Interviewer: The target is a lasso peptide biosynthesis PqqD family chaperone from Paenibacillus: MIAALTLDSCVRQGEEHLASDIEGEKVLLHTGTYAYYNLGDIGGDIWSRLEGAATVRQVVDALMIDYAVERPECERRVLDFLEQLREQGLIRVEA

The starting antibody Fv, numbered sequentially along its heavy (H:) and light (L:) chains, is: VH: EVQLVQSGPELKKPGASVKVSCKASGYTDTNYAMNWVRQAPGQGLEWMGWISTGTGNPTYADDFKGRFVFSLDTSVSTAYLQISSLKAEDTAVYYCERDYYNDNWGQGTLVTVSS VL: DIQVTQSPSSLSASVGDRVTITCITSTDRLFRMNWYQQKPGKVPKLLISGASTLEPGVPSRFSGSGSGTDFTLTISSLQPEDVATYYCLQEGIISDTFGQGTKVEIK

Co-folded model of the target and the binder:
Amino acid sequence: MIAALTLDSCVRQGEEHLASDIEGEKVLLHTGTYAYYNLGDIGGDIWSRLEGAATVRQVVDALMIDYAVERPECERRVLDFLEQLREQGLIRVEA
Amino acid sequence: EVQLVQSGPELKKPGASVKVSCKASGYTDTNYAMNWVRQAPGQGLEWMGWISTGTGNPTYADDFKGRFVFSLDTSVSTAYLQISSLKAEDTAVYYCERDYYNDNWGQGTLVTVSS
Amino acid sequence: DIQVTQSPSSLSASVGDRVTITCITSTDRLFRMNWYQQKPGKVPKLLISGASTLEPGVPSRFSGSGSGTDFTLTISSLQPEDVATYYCLQEGIISDTFGQGTKVEIK
Repeated sequence: MIAALTLDSCVRQGEEHLASDIEGEKVLLHTGTYAYYNLGDIGGDIWSRLEGAATVRQVVDALMIDYAVERPECERRVLDFLEQLREQGLIRVEA
Repeated sequence: EVQLVQSGPELKKPGASVKVSCKASGYTDTNYAMNWVRQAPGQGLEWMGWISTGTGNPTYADDFKGRFVFSLDTSVSTAYLQISSLKAEDTAVYYCERDYYNDNWGQGTLVTVSS
Repeated sequence: DIQVTQSPSSLSASVGDRVTITCITSTDRLFRMNWYQQKPGKVPKLLISGASTLEPGVPSRFSGSGSGTDFTLTISSLQPEDVATYYCLQEGIISDTFGQGTKVEIK
């Protein structure tokens, strides 16, 4: 059983990817599965912040600076997005 | 149990302005965004954007940058949509909506723009 | 930024038929897809959240699924009270996008 991410979870990009910027949107290739993912521009912004490890809370805080969004909603949407990236093997949780 | 009650229907001439209100009643939390959704007669739903109830900062969908302004009066738990320089194609029902943990829609406000 | 294409725009089916409505998005299933029902003269009602989670009080004949960029709403056995327009909504990080809607009628 893998525990759900929380705001205190620390995550970073996995090693098995290639990234491209296409007209301001981030597109990833998972090099192990050969699946493609279009993260869009905001998902791409989040992705770039994970080049180093970051907590989910740090990602949320950064987005709250740049965008007009309520914190509980931002937390929910960021957690959902990061959970999906983890499920697809694109990020990992740091111990 | 939050209820969203919108202002009544409006009949306007082209070039006028309108301000639709959306009052939250019951126990309210200023941490949720208030969304605005347009539905022209016989047409589908269009997300117009939202306003942060915590900061008062709006975000507009591309098609709604310009004549559409979201605002808040937190002292009376009310969000506003103002449309300036009204055009006939602005005729629609305008909904407010909060979807954090709940599916919560106002009843809609019909704005009719006609000469 | 997120683009959603919903199909079909309308359909007509008999009571008891299986009905499938599709939304295709420009982003992967990494983002939540919600489904709404709007009956004539009524406000929209949330049916499915997060692609597949059935909201309380929604009949079990409704189901949702997602695969890659394809999301579906299925009505396993159409009932007369299911006459409505159905919309998908793709949640982005800071924005939402509705599909164009699917009008469902009984023939």

Designer: Every structure here, and every gain, loss or tie, is computed rather than measured.

Interviewer: Is H:N31->Q + H:Y100->W + L:G92->L + L:S95->A an improvement or a regression over the start?

Designer: A large predicted regression. Originally, L:G92 and L:S95 hydrogen-bond through their backbones to the target's R77, while the two heavy-chain residues only graze the target. The variant has no reliable bound structure, so the cause is unclear. The start remains the baseline.

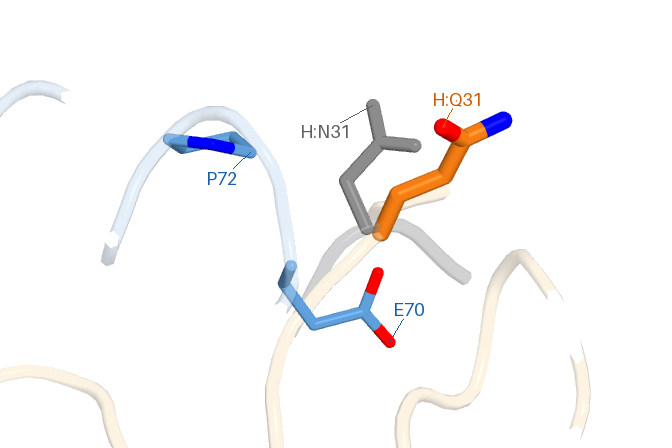
H:N31->Q overlaid on the earlier pose near target E70 and P72, with the old side chain gray, the new one orange and target residues blue. The close-ups each come from a single predicted structure, whose polar contacts are dashed; the text follows the consensus of the predictions, so the two can differ.

Interviewer: Is L:L30->E + L:I93->D a tighter or a looser binder?

Designer: Far looser, in the prediction. L:L30 lies against the target's Y37, F81, Q84 and L85, and L:I93 against I42, I46 and F81. No dependable pose emerges, but burying carboxylates on these largely hydrophobic surfaces is probably costly.

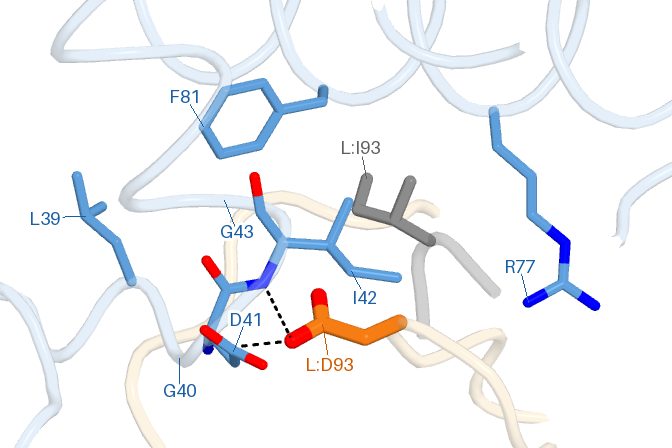
L:I93->D with target I42, R77 and F81.

Interviewer: Does H:N31->S + H:S52->A + H:G54->S hold the target more tightly?

Designer: As modelled, yes, and it becomes the baseline. H:S31 settles against target P72 and H:A52 against E70, where their predecessors hardly reach. H:S54 keeps the backbone hydrogen bond to E70 and adds one from its hydroxyl, a good partner for a carboxylate. H:Y101 also gains a hydrogen bond to target R76. Any of the three mutations could be responsible.

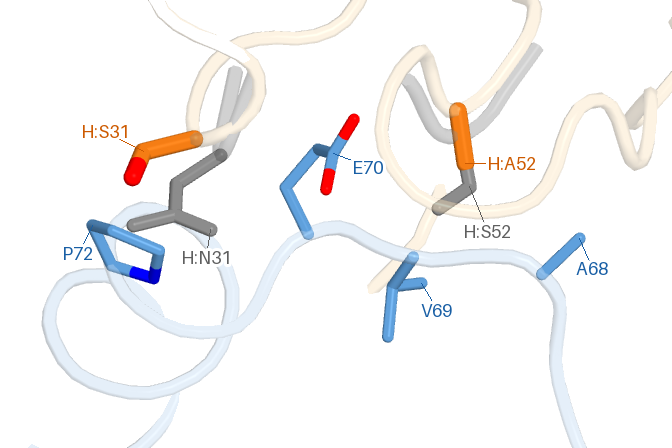
H:S52->A and H:N31->S beside target A68, V69, E70 and P72.

Interviewer: Does H:D99->Y + L:L30->F + L:I93->N + L:S95->N make the binder stickier?

Designer: No, it is predicted to be much less sticky, with no trustworthy placement. H:D99 has no stable contact to lose, whereas L:L30, L:I93 and L:S95 all engage the target. Polar asparagine facing target I42, I46 and F81 is one suspect.

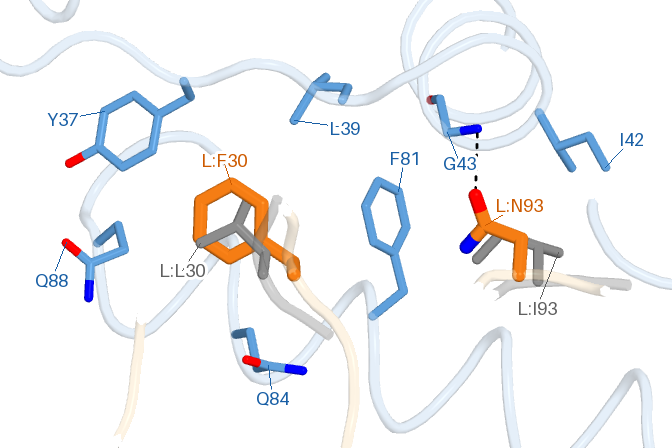
L:L30->F and L:I93->N among target Y37, I42, F81 and Q84.

Interviewer: Is H:Y32->L + H:D99->N + L:D28->L + L:I94->R a better binder than the baseline?

Designer: No, it is computed to be far poorer. In the baseline, L:D28 rests on target Y37, and L:I94 nestles among I42, Y67 and V69. Arginine's charge may suit that nonpolar patch badly, though the new contacts are uncertain.

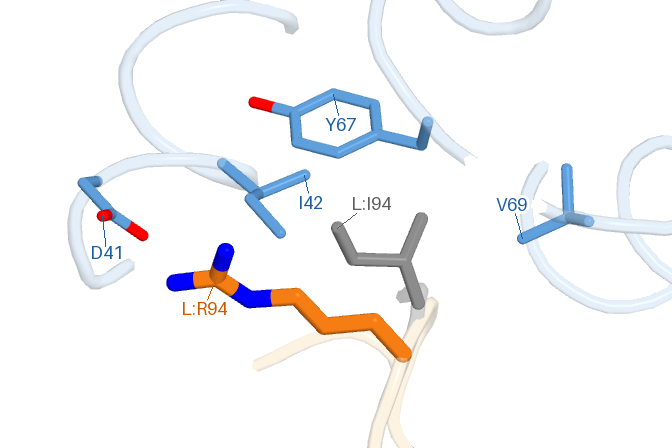
L:I94->R near target I42, Y67 and V69.

Interviewer: What is the expected effect of H:T30->I + H:D99->V + L:T27->S + L:G92->A?

Designer: It is expected to diminish binding. L:S27, a methyl group shorter, loses threonine's contact with target N38, and H:Y101 lets go of R76. These losses may explain the drop, since L:A92 retains the backbone bond to target R77 and the mutated heavy-chain positions touch little before or after.

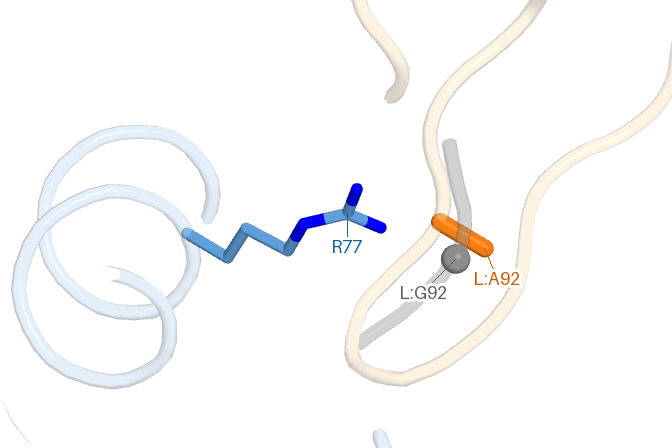
L:G92->A beside target R77.

Interviewer: Is H:W50->Y + H:A52->I + H:D99->S + L:E91->I an improvement or a regression?

Designer: A severe predicted regression, without a credible pose. H:W50 normally hydrogen-bonds to the backbone of target A68 and leans on R77, H:A52 sits against E70, and L:E91 forms a salt bridge with R76. Isoleucine cannot make that bridge, and tyrosine may not reproduce the indole's geometry.

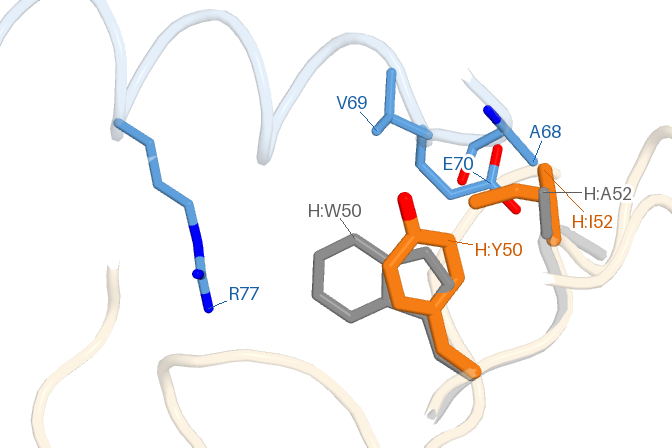
H:W50->Y and H:A52->I overlaid on the earlier pose, with target A68, V69, E70 and R77.

Interviewer: Does H:S31->I + H:Y32->H + H:S54->R + L:S95->T bind more tightly or more loosely?

Designer: More loosely, as computed. H:I31 still meets target P72, but H:R54 keeps only the backbone bond to E70, and L:T95 loses the bond to R77. H:W50 also gives up its hold on A68 and R77 and contacts E73, so the damage may be spread over several sites.

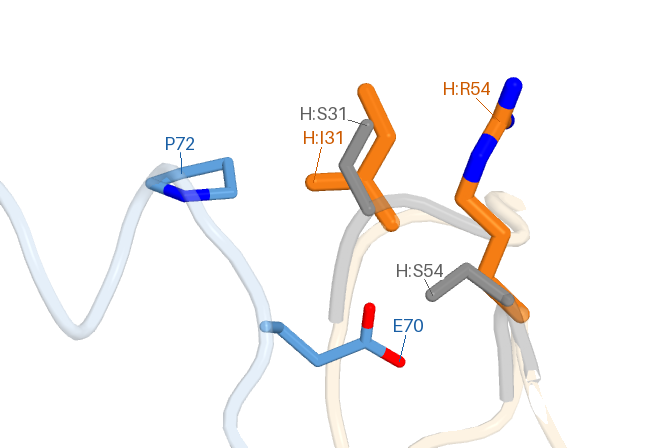
H:S54->R and H:S31->I with target E70 and P72.

Interviewer: Does H:W50->G + L:D96->Y grip more firmly?

Designer: Seemingly not; its predicted grip loosens greatly. Glycine removes the ring that bonds to target A68 and supports R77, while L:Y96 replaces a salt bridge to R77 with a hydrogen bond. Both mutations take something from that arginine, suggesting it is an important anchor.

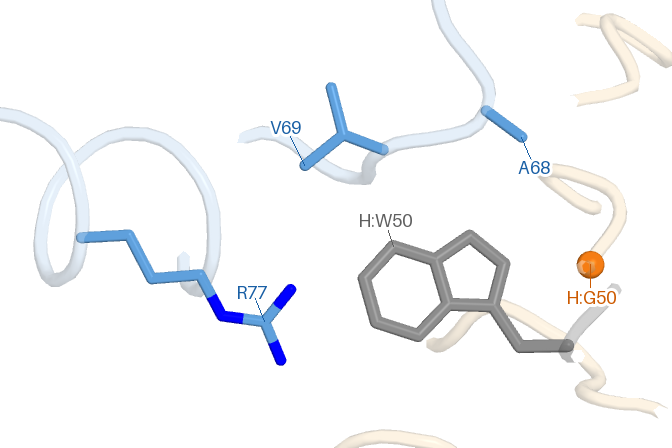
H:W50->G near target A68, V69 and R77.

Interviewer: Is the binder stickier with H:S31->A + H:N57->T + L:I94->Y?

Designer: No, it is modelled as far less sticky. H:S31 contacts target P72 in the baseline, H:N57 just brushes A68, and L:I94 meets I42, Y67 and V69. Tyrosine's hydroxyl might be unwelcome in that patch, but without a reliable structure this is a guess.

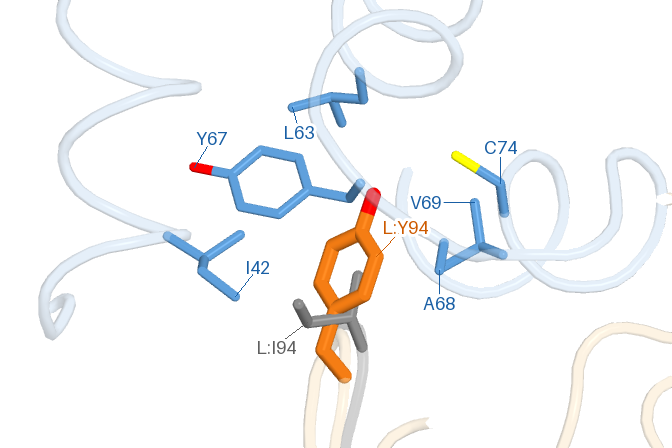
L:I94->Y among target I42, L63, Y67, V69 and C74.

Interviewer: Does L:L30->V + L:I93->S make a better binder?

Designer: No, a much poorer one is predicted, and its placement is unresolved. Both side chains shrink where they flank target F81, and serine is also polar. Lost hydrophobic packing is the likely explanation.

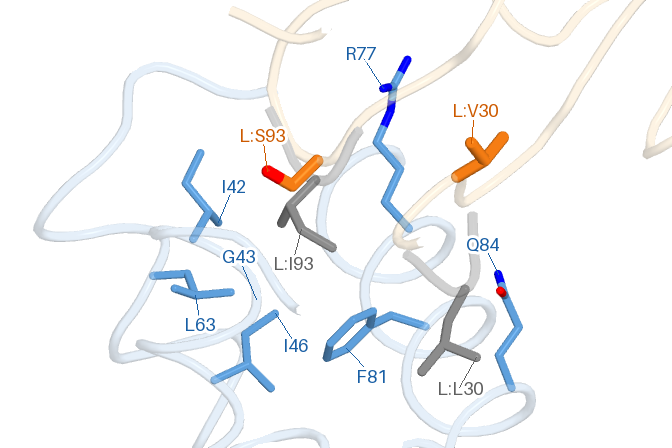
L:I93->S and L:L30->V with target I42, I46, F81 and Q84.

Interviewer: What should H:A33->F + H:A52->Y + H:Y101->D + L:T27->S do to binding?

Designer: It is expected to diminish it sharply. Two alanines near target E70 become bulky rings that could crowd its loop. The tyrosine that bonds to target R76 is replaced too, as is the threonine touching N38. There is no convincing pose to separate these possibilities.

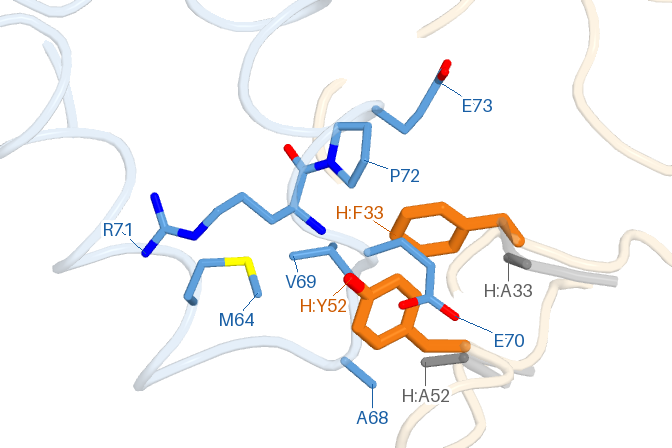
H:A52->Y and H:A33->F overlaid on the earlier pose, near target V69, E70 and P72.

Interviewer: Is L:I93->L + L:I94->F an improvement or a regression?

Designer: A predicted improvement, and both mutations join the baseline. L:L93 keeps target I42, I46 and F81 and adds R77. L:F94 keeps I42, Y67 and V69 and reaches C74 and R77. Together they seem to fill this surface better while staying nonpolar. Elsewhere, L:R29 gains a salt bridge to target E25 and a bond to the N38 backbone, although L:S95 loses its bond to R77.

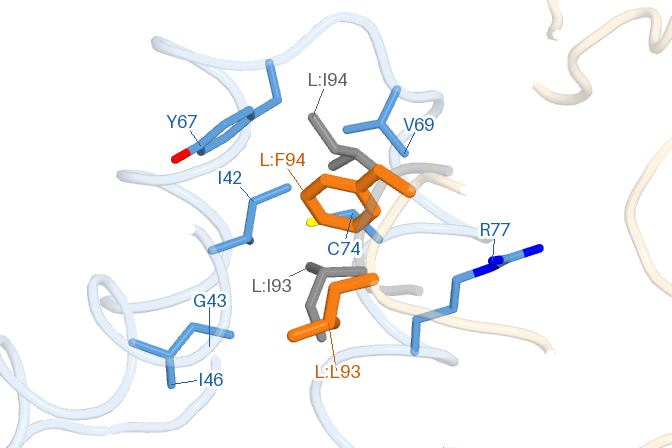
L:I93->L and L:I94->F among target I42, I46, Y67, C74 and R77.

Interviewer: Is H:S31->R + L:D28->E + L:L30->F + L:L93->V tighter or looser than that baseline?

Designer: Looser, by prediction. L:F30 adds contact with target L39 and a backbone bond to Q84, but the shorter L:V93 no longer reaches I46 or R77. L:E28 loses hold of Y37 and N38, and L:R29 loses its salt bridge. These losses apparently outweigh the gains, while H:R31 stays against target P72.

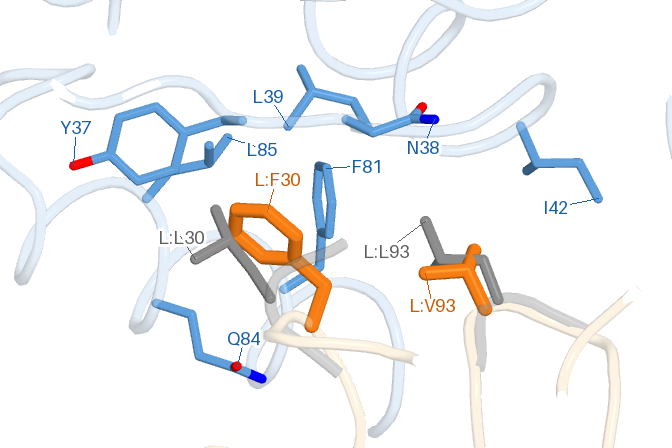
L:L30->F and L:L93->V with target Y37, L39, I42 and F81.

Interviewer: Does H:A33->N + H:D99->G + L:L30->F hold on more tightly?

Designer: Seemingly not; its modelled grip stays similar, so the baseline stands. H:N33 bonds to the backbone of target E70, H:G99 removes a negative charge near E73, and L:F30 extends to L39 and Q88. Losing the bonds from H:T53 to E70 and from L:D28 to N38 may offset those gains.

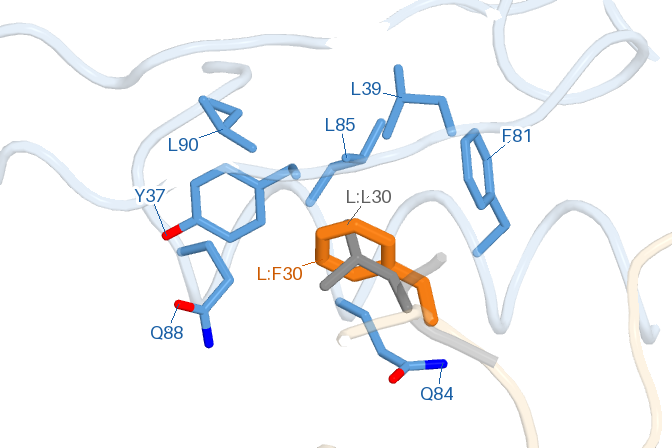
L:L30->F among target Y37, L39, F81, Q84, L85 and Q88.

Interviewer: Does H:Y32->R + H:A33->K make it stickier?

Designer: No, far less sticky in the prediction, with no settled pose. Both original residues only skim target E70. Positive charges might seem suited to that acidic neighbourhood, but these long side chains may not fit. The old contacts alone don't explain it.

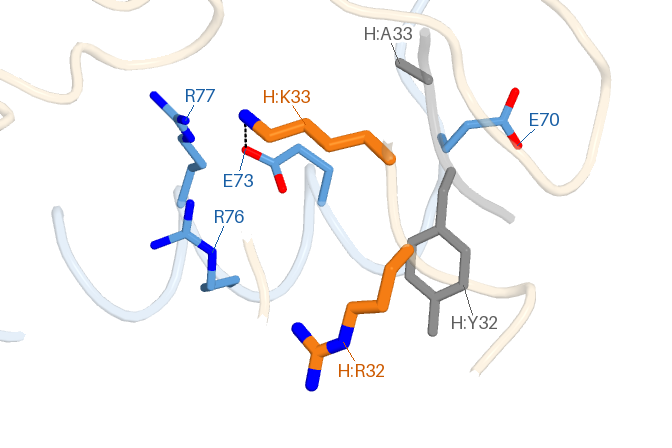
H:A33->K and H:Y32->R near target E70, E73, R76 and R77.

Interviewer: Is H:S54->A + L:T27->S a better binder?

Designer: No, it is computed to be far poorer. H:A54 lacks the hydroxyl that bonds to target E70, and L:S27 scarcely reaches N38. The neighbouring L:D28 loses target Y37, L:R29 loses its bond to N38, and L:F94 comes off R77. Two small trims appear to have wide effects, though their shares are unknown.

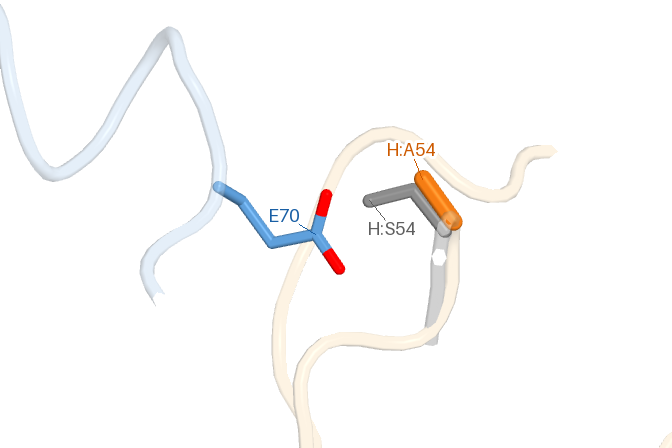
H:S54->A beside target E70.

Interviewer: What is the expected effect of H:A33->N + L:R29->E + L:L30->F + L:G92->R?

Designer: It is expected to enhance binding, and all four are kept. H:N33 lies against target V69 and E70 and bonds to the E70 backbone, while L:F30 adds L39 and Q88. L:R92 preserves the backbone bond to R77. L:E29 trades a salt bridge with target E25 for a like-charge approach, though L:D28 gains a side-chain bond to N38. H:A33->N and L:L30->F only tie when combined with H:D99->G, so context seems to matter, in ways the contacts don't fully explain.

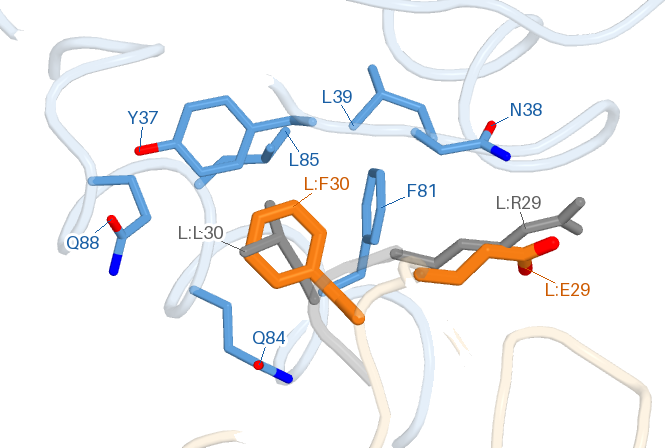
L:L30->F and L:R29->E with target Y37, N38, L39, F81 and Q88.

Interviewer: Which design is best overall?

Designer: That variant, which is predicted to bind far better than the start: VH: EVQLVQSGPELKKPGASVKVSCKASGYTDTSYNMNWVRQAPGQGLEWMGWIATSTGNPTYADDFKGRFVFSLDTSVSTAYLQISSLKAEDTAVYYCERDYYNDNWGQGTLVTVSS VL: DIQVTQSPSSLSASVGDRVTITCITSTDEFFRMNWYQQKPGKVPKLLISGASTLEPGVPSRFSGSGSGTDFTLTISSLQPEDVATYYCLQERLFSDTFGQGTKVEIK

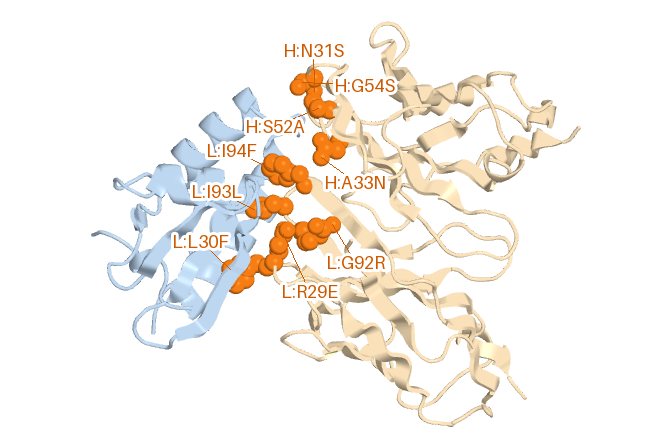
The whole final complex, with the target pale blue, the binder pale orange and side chains that differ from the start as orange spheres.

Interviewer: What does this target want from a binder?

Designer: The predictions favor substantial nonpolar side chains on its hydrophobic face: L:F30 against Y37, L39, F81 and L85, L:L93 against I42, I46 and F81, and L:F94 against I42, Y67, V69 and C74.

They also favor acidic partners for target R77, supplied by L:E91 and L:D96, with H:W50 alongside and L:R32 pairing with target D80. Position L:92 bonds through its backbone and need not be glycine. The target's A68 to E70 loop takes hydrogen bonds from H:W50 and the compact H:N33, H:T53, H:S54 and H:T59, with little H:A52 tucked against it.

Variants fare worse with polar or shorter residues at L:93, arginine or tyrosine at L:94, bulky residues at H:33 or H:52, serine at L:27, or replacements for H:W50 or H:S54. Those are the changes to avoid, with the caution that each appears only in combination with others.